Side-chain replacements in a minibinder against a HicB family antitoxin

The binder covered a surface of the type II toxin-antitoxin system HicB family antitoxin from an Omnitrophica bacterium where strands lay beside helices bearing both hydrophobic and charged side chains. All structures, and every gain, loss or lack of change described here, were computed rather than measured.

Target sequence: MIQYRVEVPVSIFKEGDRFVAHCPVLDLSTSGRTFEQVRGRFQEALHMFIEDLAEQGTLDEVLQSYGWHKVSKPRPHWAPPKLVSSSAQEASIPVGA

Starting binder sequence: MKKKLKRLKIHLKIQRKLIAYYKKKKKEDPNNPNYSKDDYDVLIEFEKYLESKVKIAIKKIKQ

A model of the two together, with the target as the first chain:
């Protein structure tokens, strides 16, 4: 089986005493106690998720629903939505009434 | 509307697959030092929390 390697954007956040990894182009999230743990768990979850979708014959439907697109060259494969920008934005948060 | 609901339903399936995956891993590899018994339960509850948010979003669209 021919496989194409792609890169997906992953953000890692610290929520209290845990780290949360989230991939918006798949809505795939996991958590861990340390940065290294959550990285490893996400890689594992991503691998399992893609393999499961391929085995179930639903990979194309899921990827298309999240905005992935097929490219034809050099061979047909799925490409994820591209990360164009990542930034911090200031927000004013109300303090209770 | 149909596209948002379809995506939410797929998201719900993703959350359910992750819950099942971690439950299976807990059963088959319960003494994994990187996944202590309490750590599996915390992780499963995290994924269930995300599942519940998706269920709520689906319910709101159908109202």
């Amino acid at each position: 089986m021919i496989q194409y390697r792609v890169e997906v954007p992953v953000s890692i956040f610290k929520e209290g005493d845990r780290f949360v990894a989230h991939c918006p182009v798949l809505d795939l999230s996991t958590s861990g106690r340390t940065f290294e743990q959550v990285r490893g768990r996400f890689q594992e979850a991503l691998h399992m998720f893609i393999e499961d979708l391929a085995e179930q014959g639903t990979l194309d439907e899921v990827l298309q629903s999240y905005g992935w697109h097929k490219v034809s060259k050099p061979r047909p494969h799925w490409a994820p939505p591209k990360l164009v920008s990542s930034s911090a934005q200031e927000a004013s948060i109300p303090v209770g009434a | 509307m149909k596209k948002k609901l379809k995506r939410l339903k797929i998201h719900l399936k993703i959350q359910r697959k992750l819950i099942a995956y971690y439950k299976k891993k807990k059963k088959e590899d319960p003494n994994n030092p990187n996944y202590s018994k309490d750590d599996y339960d915390v992780l499963i509850e995290f994924e269930k929390y995300l599942e519940s948010k998706v269920k709520i979003a689906i319910k709101k669209i159908k109202q």

The binder had 63 residues, with a loop joining its first and second helices. Each round altered the best design so far, termed the parent sequence, and was compared with it. Replacements were carried forward only where stated.

For binding to the target, L18Q with F46L in round 1 was predicted to be strongly detrimental. L18, in the first helix, had packed against target L28, and F46, in the second, against target strand residues R18, V20 and S29 to S31. The variant could not be placed reliably. Lost hydrophobic contact at either site was a plausible cause.

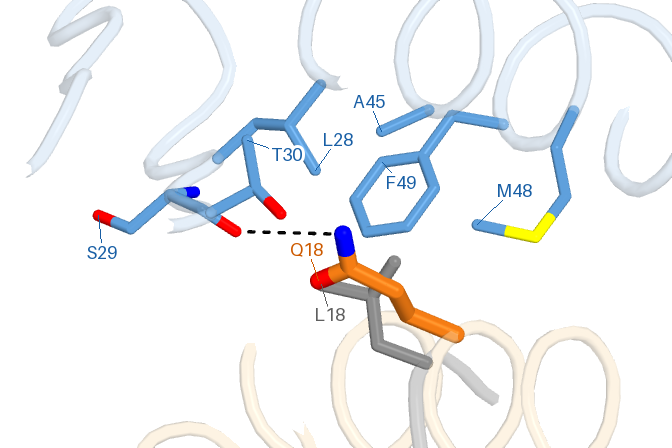
L18Q near target L28, A45 and M48, with the old side chain gray, the new one orange and target residues blue. In every panel, a dashed line is a polar contact in that particular model; some don't hold up in repeat predictions, and the text doesn't count them.

In round 2 the binder was altered by Y35W and L43Q, and its predicted grip loosened. Loop residue Y35 had rested on target R41 and hydrogen-bonded to E44, while L43 had contacted target S31 and R41. The binding arrangement became uncertain. Tryptophan lacked the tyrosine hydroxyl, and glutamine was perhaps too polar for position 43.

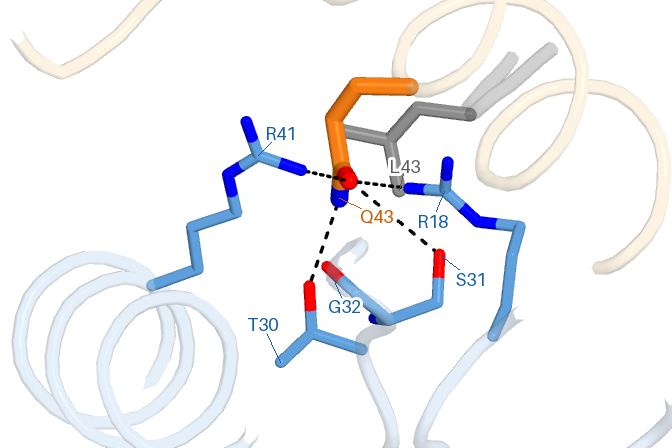
L43Q near target S31 and R41.

In round 3, K17I with L50A was expected to weaken binding greatly. K17 had formed a salt bridge with target D52, which isoleucine could not make, and L50 had only grazed target S29. No dependable complex emerged to distinguish their effects.

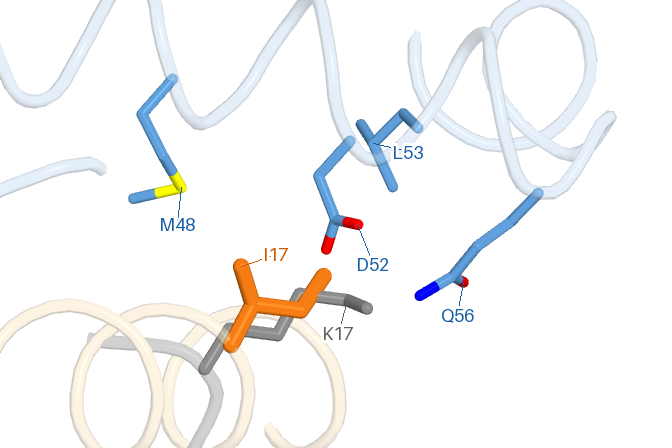
K17I near target M48 and D52.

For predicted binding, I10A with K17A in round 4 was roughly neutral. A10 kept the contact with target V62 and added Y66. A17 gave up the bridge to target D52, while binder K13 gained one to target E61. The K17 bridge thus appeared dispensable here, and its loss alone was unlikely to explain round 3.

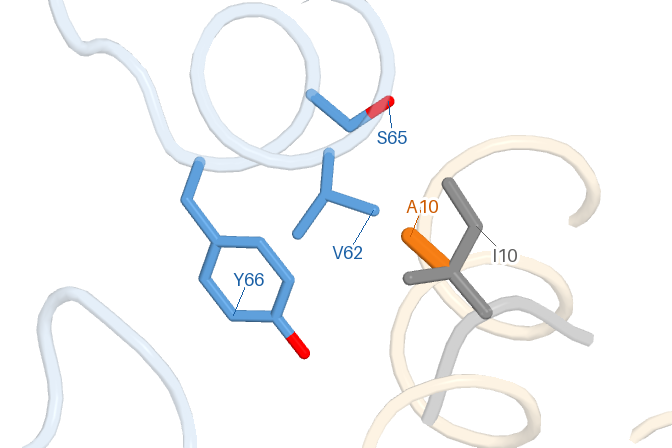
I10A near target V62 and Y66.

Round 5 introduced K13R and Y22T, which tightened the predicted grip. K13 had lacked a steady partner, whereas R13 formed a salt bridge with target D52, perhaps helped by its longer reach. T22 lost the tyrosine's hydrogen bond to target T30. The binder also shifted, bringing I10 against target F49 and L53 and bridging R7 to target D27. Both replacements entered the parent sequence.

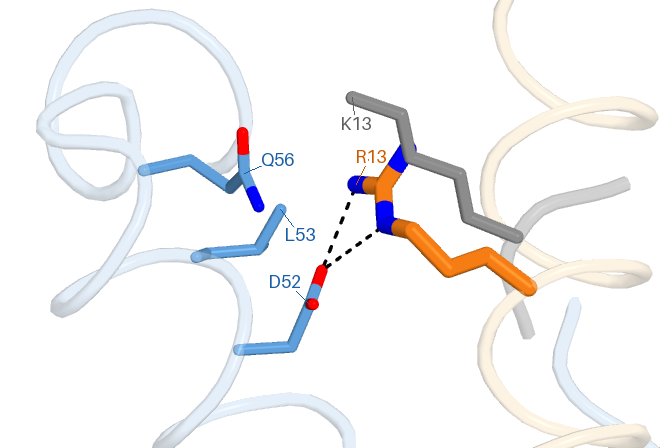
K13R near target D52, L53 and Q56, with the old binder laid onto the new pose.

In round 6, R7Y with E45M was expected to weaken binding. R7 had bridged to target D27 and hydrogen-bonded to the S65 backbone, and binder E45 had bridged to target R18. Removing both charges may have cost these pairings, although the variant's position was too uncertain to confirm this.

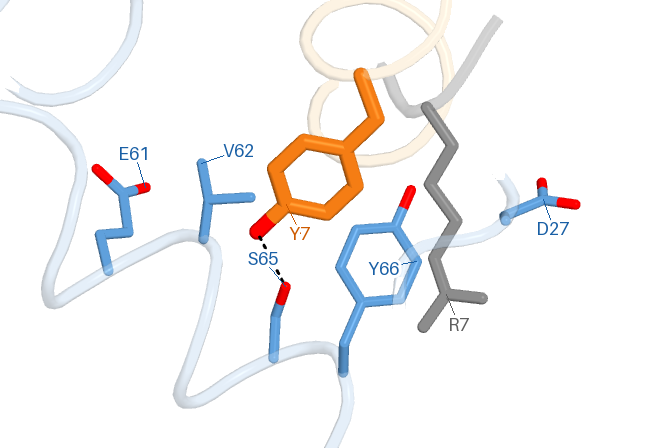
R7Y near target D27, S65 and Y66.

For binding, K17Y with Y21K in round 7 was computed to be detrimental. Y17 exchanged salt bridges with target D52 and E55 for a hydrogen bond to D52. K21 kept the packing on target E44 and M48 and added a bridge to E44, while binder R7 lost its bridge to target D27. Lysine may have covered the methionine less well than an aromatic ring.

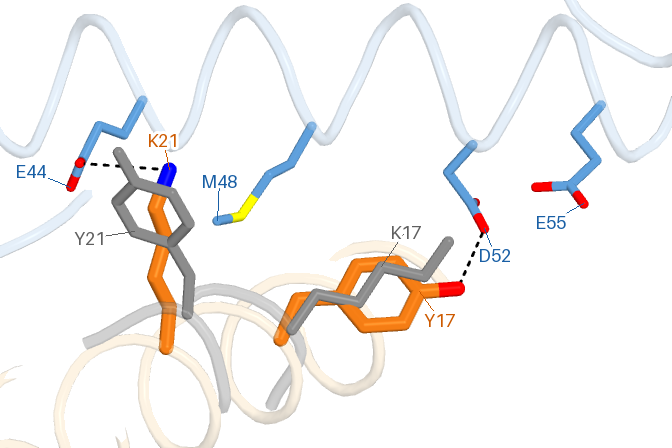
K17Y and Y21K near target E44, M48, D52 and E55.

The binder received E47H and I56E in round 8, and its modelled grip tightened. Neither original second-helix residue had contacted the target steadily. H47 packed against target T30 and hydrogen-bonded to it, a likely contribution, while E56 remained unengaged. Binder H11 also rearranged, bonding to the backbone of target L26 instead of S29. Both replacements were retained.

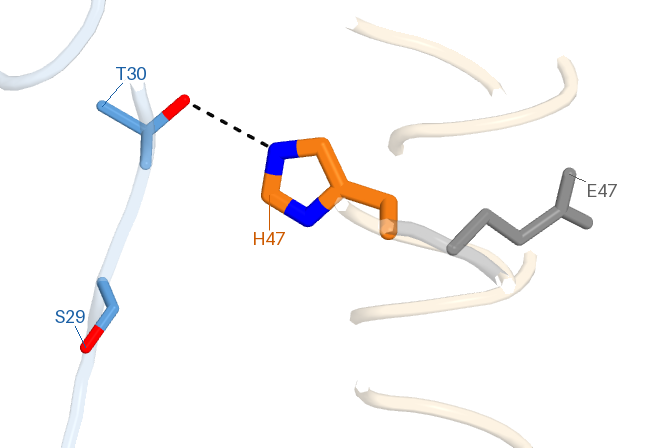
E47H near target S29 and T30.

In round 9, R13K with Y35Q was expected to impair binding. K13 preserved the arginine's contacts with target D52 and Q56, but Q35 lost the packing on target R41. The binder's loop also lost a backbone hydrogen bond to target Q37, and K17 its bridge to target E55. The contacts pointed more toward the missing tyrosine ring.

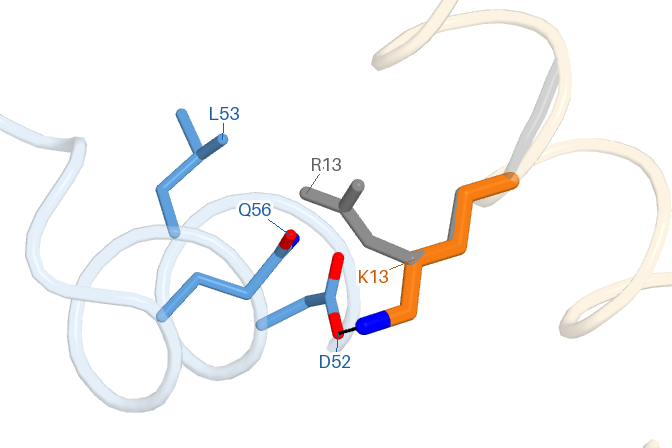
R13K near target D52 and Q56.

For binding, I14F with F46L in round 10 was predicted to be severely detrimental, and no reliable placement was found. I14 had sat against target M48 and F49, where phenylalanine may have been too bulky. As in round 1, leucine removed the flat ring lying across the target strands.

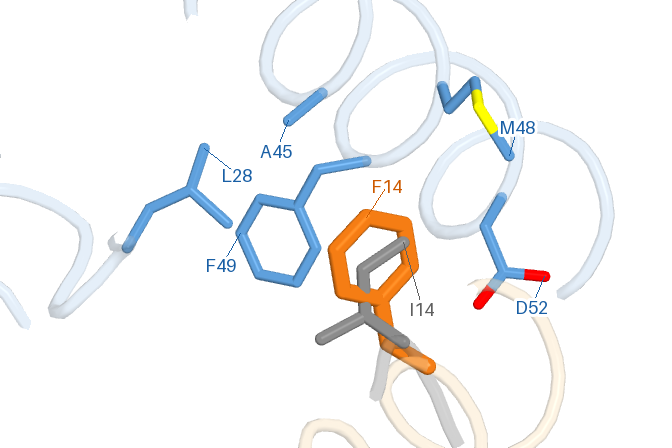
I14F near target M48 and F49.

Round 11 brought K6L, N34D and Y49E, and the predicted grip became tighter. L6, in the first helix, gave up a salt bridge to target E61 but packed against both E61 and V62, suggesting that nonpolar contact suited this site. D34 kept the backbone hydrogen bond to target Q37, and binder position 49 had no steady contact before or after. All three were carried forward.

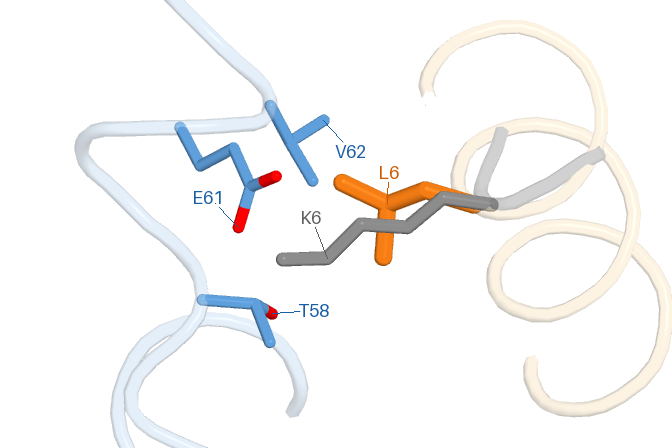
K6L near target E61 and V62.

In round 12, R7Q, F46A and H47F together were expected to weaken binding sharply. R7 had packed on target S65 and Y66, F46 on the strands, and H47 had hydrogen-bonded to target T30. The complex could not be modelled with confidence. Alanine probably left the strands uncovered, but its effect was not isolated.

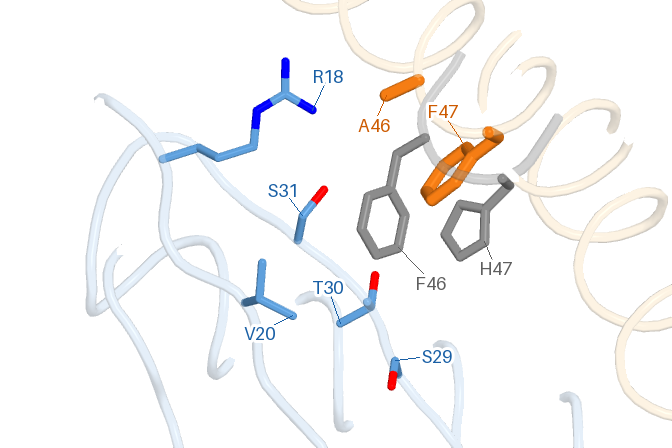
F46A and H47F near target V20, S29, T30 and S31.

For modelled binding, L6F with I14V in round 13 was highly detrimental. F6 kept the contacts with target E61 and V62, whereas the shorter V14 held target F49 but lost M48. Binder I10 also left target F49 and L53, and Y21 lost a hydrogen bond to target E44. Either size change could have disturbed the seating of the first helix.

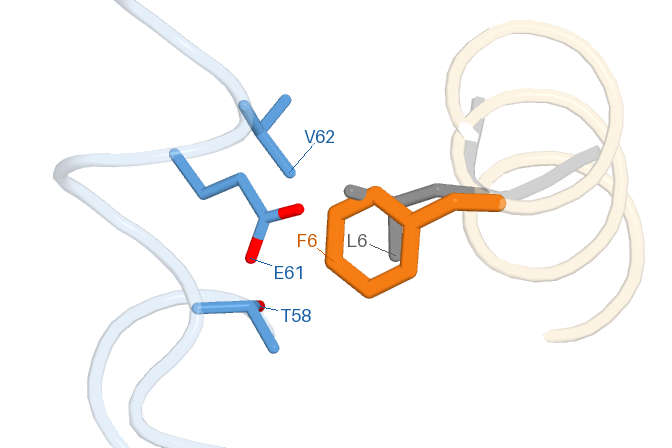
L6F near target E61 and V62.

In round 14, D39N and F46Y were introduced, loosening the computed grip. D39, in the second helix, had bridged to target R18 and R41 and hydrogen-bonded to Q37; uncharged N39 only brushed target R33 and R41. Y46 kept the strand contacts and added target R18, making the lost charge the likelier cause.

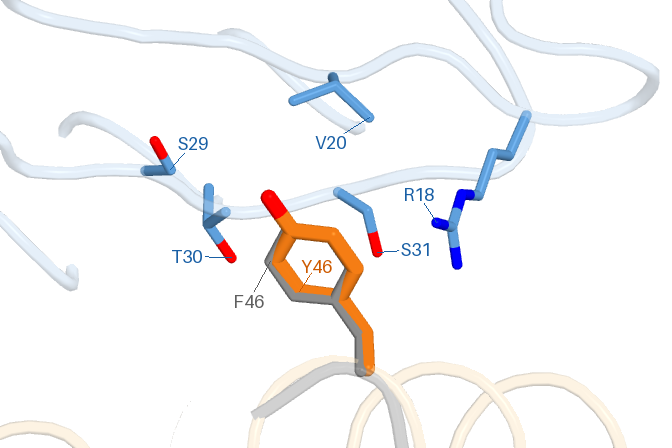
F46Y near target R18, V20 and S29 to S31.

In round 15, L18F with T22Y was expected to improve binding. F18 kept target A45 and M48 and also reached L28, apparently filling this hydrophobic patch better. Position 22, disengaged as threonine, regained its original tyrosine, now hydrogen-bonded to target E44. Both joined the parent sequence.

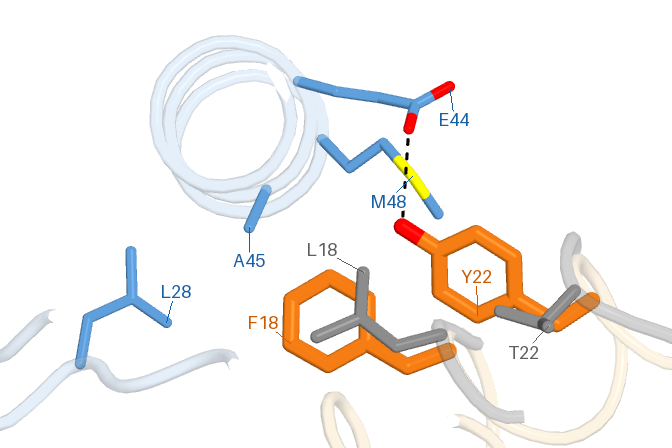
L18F and T22Y near target L28, E44, A45 and M48.

For binding, F18Y with L43M in round 16 was predicted to be beneficial. Y18 preserved the ring's packing and added a hydrogen bond to the backbone of target A45, while flexible M43 reached target S31 as well as R41. These gains seemingly outweighed the loss of the binder's Y22 bond to target E44 and H47 packing on target T30. Both replacements were kept.

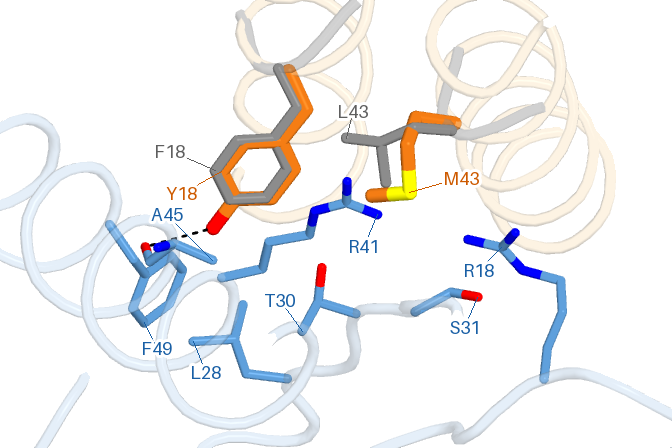
F18Y and L43M near target L28, S31, R41 and A45.

The binder was altered by K3A and Y35Q in round 17, and its predicted grip slackened. A3 lost the lysine's contact with target S65, and Q35 again lost target R41. The neighbouring binder residues D34 and S36 lost hydrogen bonds to target R41 and R33, suggesting that the tyrosine steadied the loop.

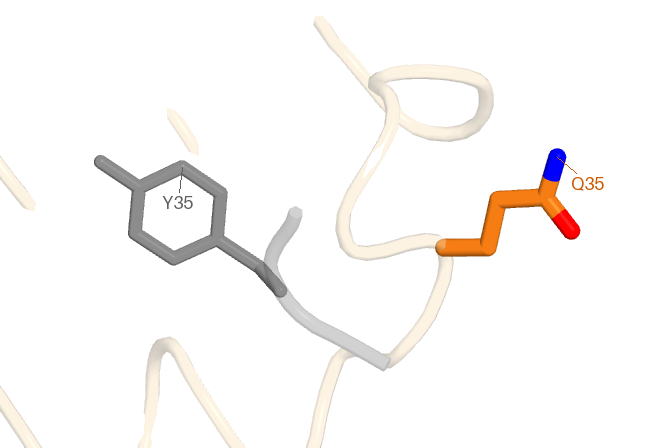
Y35Q, with the old binder laid onto the new pose and no target residue close enough to be drawn.

The round 16 design was the best overall, with a confidently modelled interface and far better predicted binding than the start. It carried K6L, K13R, L18Y, N34D, L43M, E47H, Y49E and I56E.

Final binder sequence: MKKKLLRLKIHLRIQRKYIAYYKKKKKEDPNNPDYSKDDYDVMIEFHKELESKVKEAIKKIKQ

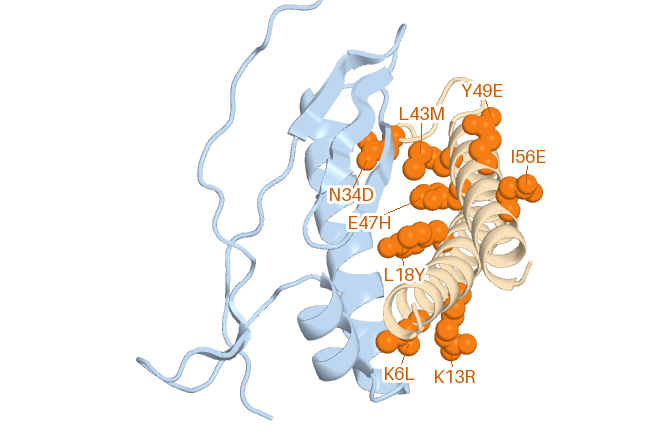
The final complex, with the target pale blue, the binder pale orange and side chains differing from the start as orange spheres.

Because replacements came in groups, individual preferences remained inferences. Along the first helix, the predictions favored aliphatic L6, I10 and I14 against target V62, L53 and F49, although alanine was tolerated at position 10 in one pairing. They favored an aromatic ring at 18, especially tyrosine, against target L28, A45 and M48, and Y21 over target E44 and M48. Arginine was favored at 13, facing target D52 with support from K17, and at 7, beside target S65 and Y66.

In the loop and second helix, the predictions favored Y35 against target R41, a negative charge at 39 between target R18 and R41, methionine at 43, and phenylalanine at 46 across target V20 and S29 to S31. They argued against shrinking F46, neutralizing D39, replacing Y35, placing glutamine at 18 or 43, and making I14 either larger or smaller.